Covering an oily patch on a protein is attractive chemistry, but any polar group buried along the way loses its water and needs a new partner. That is the problem posed by this site on a TIGR04076 family protein from Eubacteriales, where phenylalanines and prolines lie among polar and charged side chains.

The target sequence: MENVIIEVIESKCSHYKAGDKIYIKDALIDMDKTENVCIMALQSFFPFIFATRKGVTPEQMGFGERLLVQCPDYCAPVVFEIKKII

The starting design, a helical minibinder of 91 residues: DDPMLNNIRQLGTLPRYVRGRARGLRNPSQRQIRTLSRLEDRAIALAERHARAAADGDDAELRRTGAEYLEIVAEFNPVLIAVFDAVEAEN

The binder meets the target with its first and third helices. Each step mutates the best design so far, called the reference. All structures and binding changes here come from computer prediction, not from lab measurement.

## Step 1: F76Y+F84N

This variant's engagement with the target likely fades sharply. The binder's Tyr76 still rests on target Pro47, but Asn84 keeps only target Phe50 and Lys54, losing the old ring's reach to Val56. Both mutations add polarity against greasy surface, so either could be responsible.

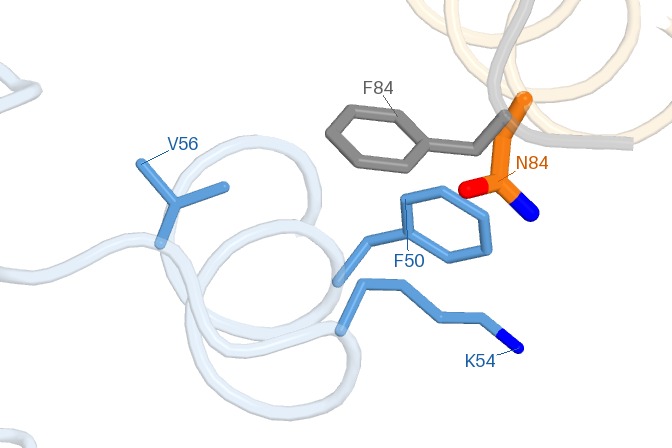
F84N beside target Phe50, Lys54 and Val56, with the old side chain gray, the new one orange and target residues blue. Here and below, any dashes link polar atoms that lie close in one sampled model; only those that persist from model to model count as bonds in the text.

## Step 2: L70M+N77Q+F84S

When it comes to this trio, predicted binding gets worse. Binder Met70 and Gln77 keep their predecessors' partners, while little Ser84 reaches only target Phe50. Lost coverage of the target's Lys54 and Val56 is a plausible cause.

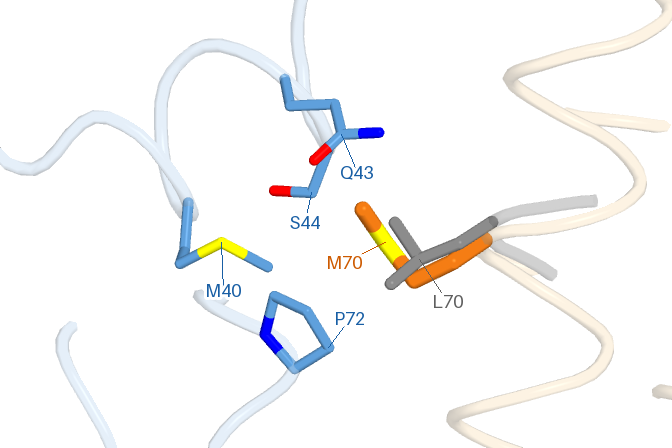
L70M with target Met40, Gln43, Ser44 and Pro72.

## Step 3: P3Y+N7R

Set against the reference, this variant is predicted to be the superior binder, and both mutations carry forward. Binder Pro3 meets only target Gln70, whereas tyrosine also spreads over Leu68 and Val79. Binder Arg7 keeps asparagine's hydrogen bond to the target's Gln70 backbone, adds another to Ser44 and lies against Phe45. Both larger side chains find new partners, so neither can claim sole credit.

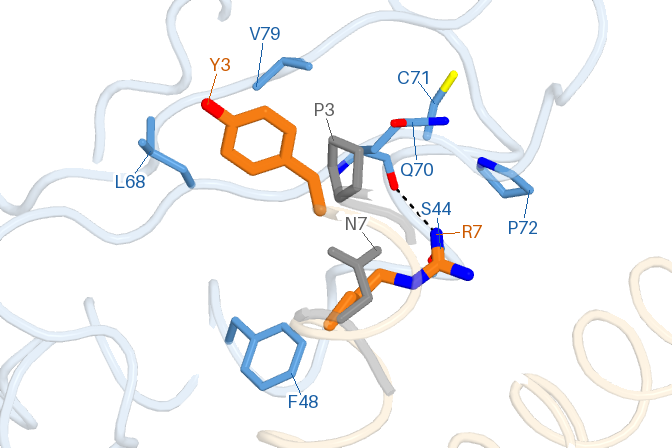
P3Y and N7R with target Ser44, Phe48, Leu68, Gln70 and Val79.

## Step 4: Y69R+L70M+F84Y

This form is expected to grip the target far less tightly. Binder Arg69 hydrogen-bonds to target Ser44 but gives up the tyrosine's packing there, perhaps a poor trade for a charge that prefers water. Binder Met70 keeps its contacts, while Tyr84 loses target Val56.

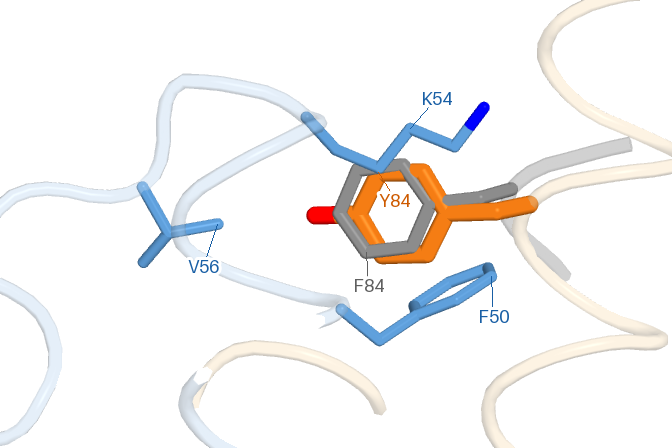
F84Y with target Phe50, Lys54 and Val56.

## Step 5: Q10L+L70G+L80V

The prediction here is a worse binder. Binder Leu10 finds oily neighbors, including target Met61 and Leu67, but cannot make glutamine's hydrogen bond to the Gly62 backbone. On the binder's third helix, Gly70 abandons target Gln43 and Ser44, and Val80 falls short of Pro47. Glycine also tends to destabilize helices, which may add to the cost.

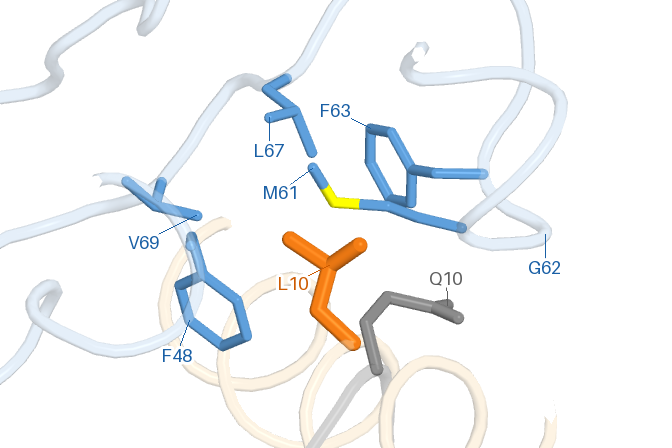
Q10L with target Phe48, Met61, Gly62, Phe63 and Leu67.

## Step 6: Y3W+V73M

Engagement with the target likely weakens. Binder Trp3 gains a hydrogen bond to target Glu10 and keeps Val79, but leaves Leu68 and Gln70. Binder Arg7 also loses its bond to target Ser44, while Met73 stays on Pro47. The bigger ring may be pulling the first helix out of place.

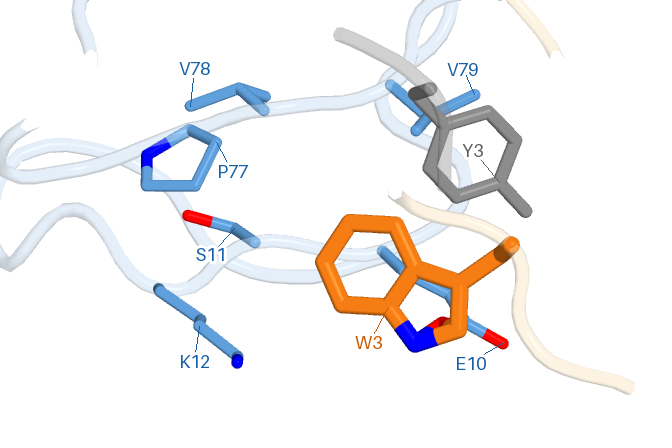
Y3W near target Glu10, Pro77 and Val79, with the old binder laid onto the new pose.

## Step 7: G12A+L80M

With this pair, modelled binding gets worse. Binder position 12 has no steady target contact before or after, and Met80 covers target Pro47 and Phe50 just as leucine does. Binder Gln10 slips off target Phe48, but the contacts offer no clear explanation.

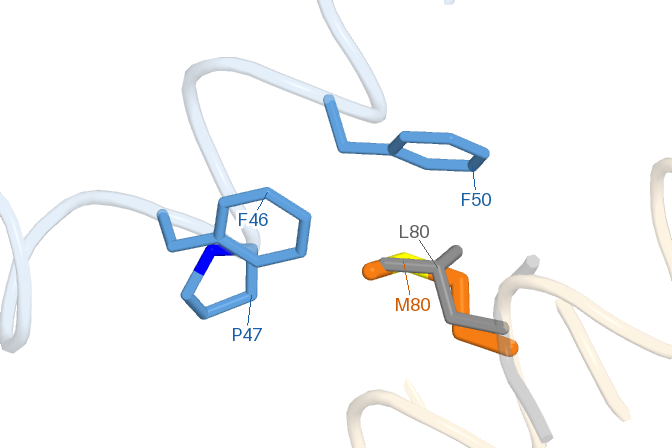
L80M with target Phe46, Pro47 and Phe50.

## Step 8: L11E+N77K

Compared with the reference, computed binding is far inferior. Binder Leu11 lies on target Pro47 and Phe48, whereas glutamate makes no steady contact. Binder Lys77 remains against target Phe46, but the pose shifts and the binder's Tyr3 and Met4 shed contacts. Two charges beside a hydrophobic patch are probably hard to accommodate.

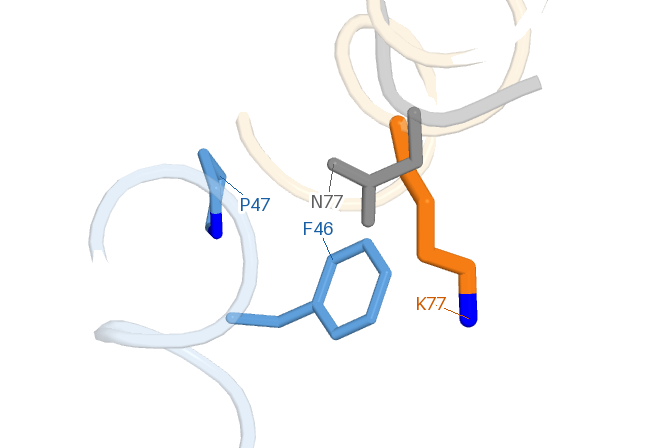
N77K with target Phe46 and Pro47.

## Step 9: Y3D+R63P+F84K

The predicted grip is far looser, and no reliable bound arrangement emerges. Charges replace binder rings at both ends of the interface, one from target Leu68 and Val79, the other from Phe50. Binder position 63 has no steady target contact in the reference, but proline could disrupt its helix.

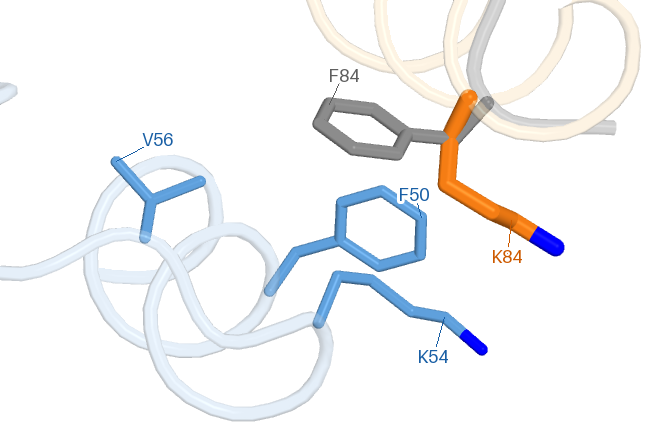
F84K with target Phe50, Lys54 and Val56.

## Step 10: M4F+F76V+I81K

This is probably a much worse binder. The binder's flexible Met4 fits against target Gln70, Pro72 and Tyr74, but phenylalanine settles on none of them. Binder Val76 only grazes target Pro47, and Lys81 keeps Phe50 while losing Phe46. Packing thins at every mutated position.

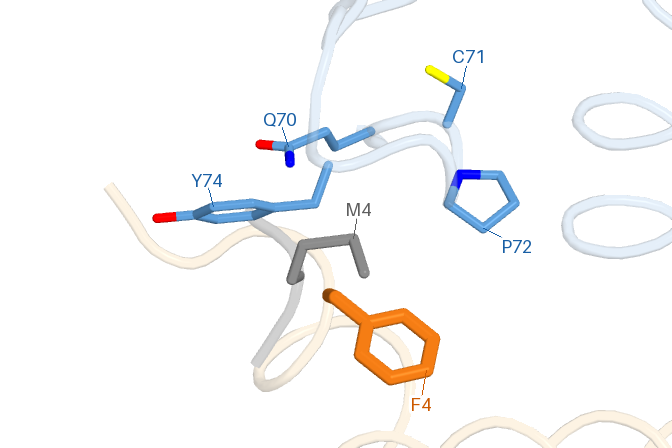
M4F with target Gln70, Cys71, Pro72 and Tyr74.

## Step 11: I33V+L80M

Engagement likely remains steady, and the reference stays. Binder position 33, on the second helix, sits off the interface, and Met80 again covers target Pro47 and Phe50. Methionine thus seems tolerable here, and L80M alone is an unconvincing explanation for step 7.

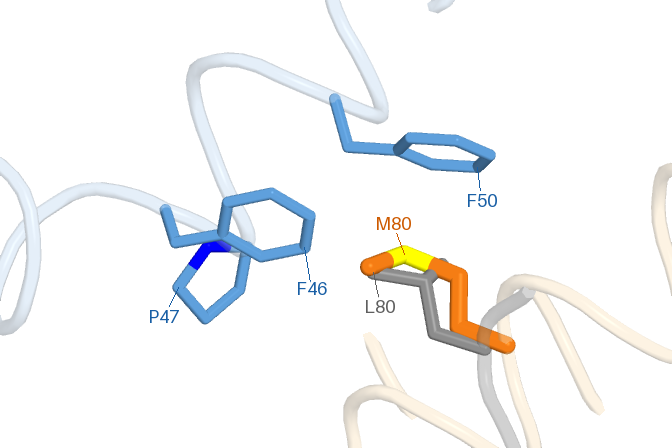
L80M beside target Phe46, Pro47 and Phe50.

## Step 12: Q10H+A67V+L80R

Predicted binding gets far worse, with no trustworthy placement of the binder. Arginine puts a charge where binder Leu80 covers target Pro47 and Phe50, a likely liability. Binder His10 may also fit poorly beside target Phe48 and Phe63, and position 67 has no steady target contact to lose.

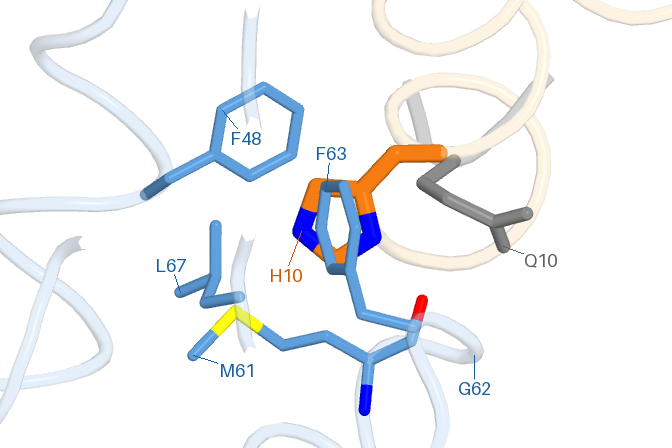
Q10H near target Phe48, Gly62 and Phe63, with the variant laid onto the earlier design's pose.

## Step 13: Q10A+G12A+P15S

This variant comes out superior in predicted binding and becomes the reference, with all three mutations kept. Binder Ala10 gives up the hydrogen bond to target Gly62 but still touches Phe48 and Phe63, and binder Thr13 now meets Gly62. Binder positions 12 and 15 make no steady target contact. Replacing glycine and proline may steady the first helix, though G12A also appears in the unfavorable step 7. With a few contacts lost elsewhere, the interface alone does not explain the gain.

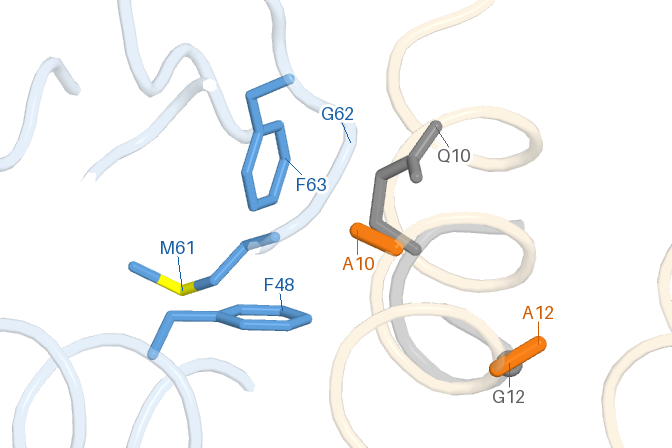
Q10A and G12A with target Phe48, Met61, Gly62 and Phe63.

## Step 14: L80F+F84Y

This form is expected to grip about as tightly, so the reference stands. Binder Phe80 adds target Ala51 to Pro47 and Phe50, while binder Leu14 loses target Met61. Binder Tyr84 keeps target Phe50 and Lys54, the same partners phenylalanine now has. Tyrosine looks acceptable here, at least alongside Phe80.

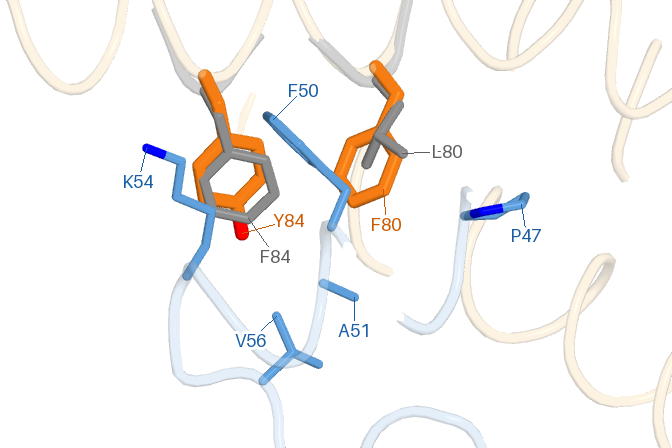
L80F and F84Y with target Pro47, Phe50, Ala51, Lys54 and Val56.

## Step 15: A10S+L80K

The computed verdict is a far worse binder, with no dependable bound structure. Serine brings a hydroxyl toward target Phe48 and Phe63, and lysine brings a charge toward Pro47 and Phe50. The echo of step 12 suggests that binder position 80 resists positive charge, though position 10 changes both times.

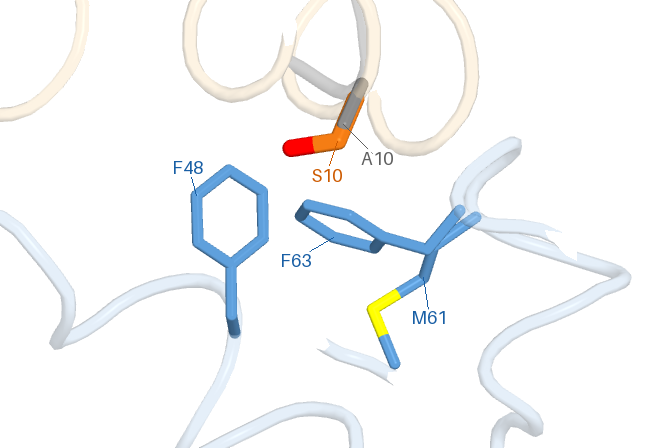
A10S near target Phe48, Met61 and Phe63, with the variant laid onto the earlier design's pose.

## Step 16: A10M+L14Y+F84L

Engagement likely drops steeply. Binder Met10 reaches target Leu67, and Tyr14 keeps leucine's partners while hydrogen-bonding to the target's Pro47 backbone. Binder Leu84 loses target Lys54, which gains a salt bridge to binder Asp85. The new contacts do not account for the outcome, though extra bulk around target Phe48 or the missing ring at binder position 84 might.

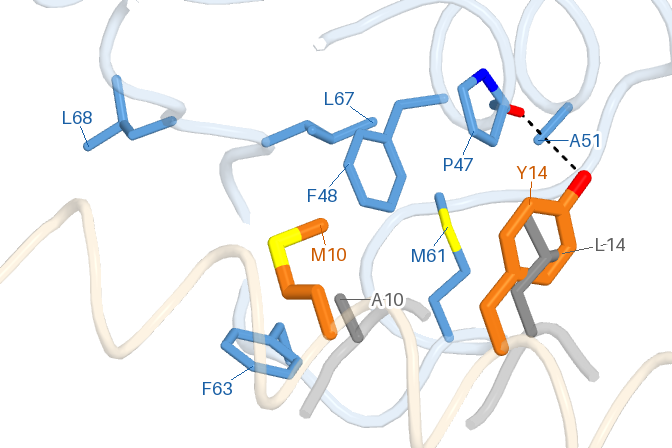
A10M and L14Y with target Pro47, Phe48, Ala51, Met61, Phe63 and Leu67.

## Step 17: N6L+Y17D+V73I

Modelled binding stays about where it was, as does the reference. Binder Leu6 sits more fully on target Phe63, and Ile73 adds target Ser44 as binder Leu70 loses it. Binder Asp17 all but abandons the tyrosine's contacts with target Val56 and Gln60. Gains and losses may cancel, or these positions may matter little.

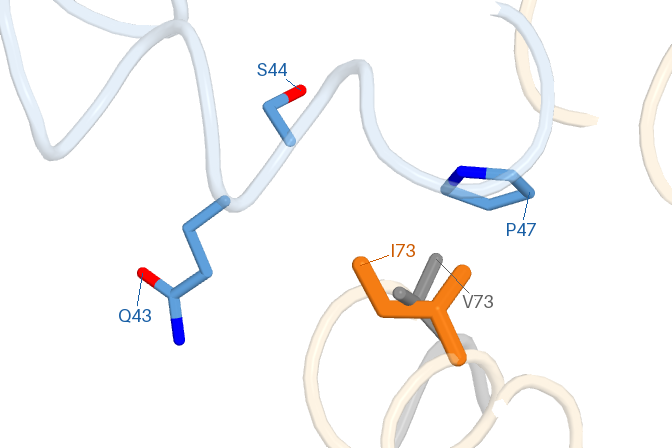
V73I with target Gln43, Ser44 and Pro47.

## Step 18: L14V+Y17W+N77L

Against the reference, predicted binding is far inferior. Binder Val14 keeps target Phe48 and Met61 but no longer reaches Pro47 or Ala51. Binder Trp17 and Leu77 retain the old partners, though Ile81 loses target Phe46. The shorter side chain at position 14 may leave a gap in the middle of the interface.

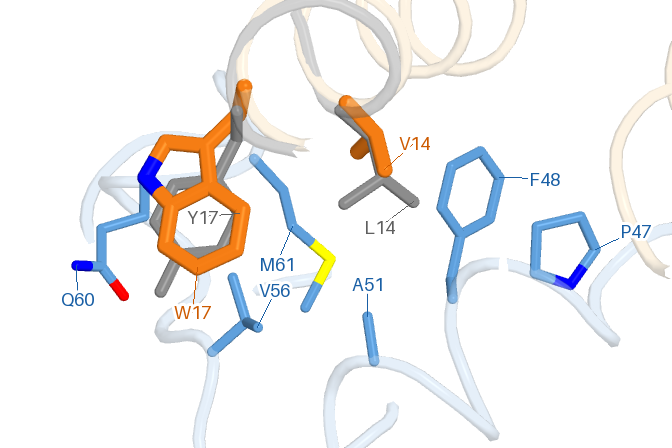
L14V and Y17W with target Pro47, Phe48, Ala51, Val56, Gln60 and Met61.

## What the predictions favor

The best design is that of step 13. It carries P3Y+N7R+Q10A+G12A+P15S and is predicted, with a confidently modelled interface, to bind far better than the start.

Its sequence: DDYMLNRIRALATLSRYVRGRARGLRNPSQRQIRTLSRLEDRAIALAERHARAAADGDDAELRRTGAEYLEIVAEFNPVLIAVFDAVEAEN

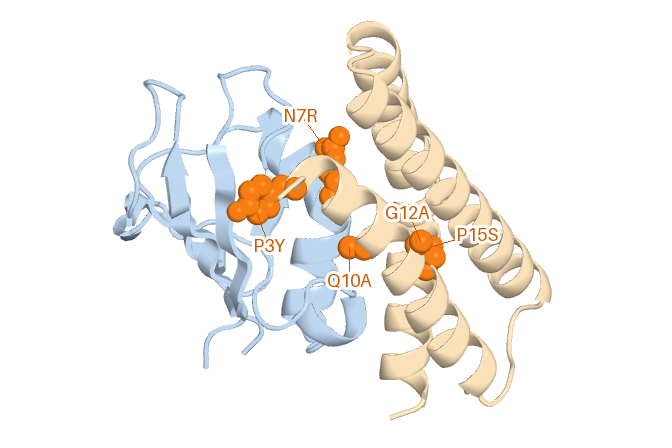
The final complex, with the target pale blue, the binder pale orange and side chains that differ from the start as orange spheres.

Because mutations come in groups, preferences at single positions are inferences. The predictions favor nonpolar cover over the target's Phe46, Pro47, Phe48 and Phe50, supplied by binder Leu11, Leu14, Val73, Phe76, Leu80 and Ile81. Position 80 appears to accept leucine, methionine or phenylalanine, while position 14 fares best as leucine. Binder position 84 favors an aromatic ring against target Phe50 and Lys54, beside the salt bridge from binder Glu88 to that lysine.

Along the binder's first helix, the favored combination is Tyr3 over target Leu68, Gln70 and Val79, flexible Met4 on Pro72, Arg7 bonded to Ser44, and a small Ala10 beside Phe48 and Phe63. From the third helix, Tyr69 and Leu70 also pack against target Ser44.

The predictions argue against charges on the hydrophobic patch, particularly at binder positions 11, 77, 80 and 81, and against shortening the side chains that reach target Pro47. Nor do they reliably reward extra bulk or an extra hydrogen bond, so keep the existing packing intact when reaching for either.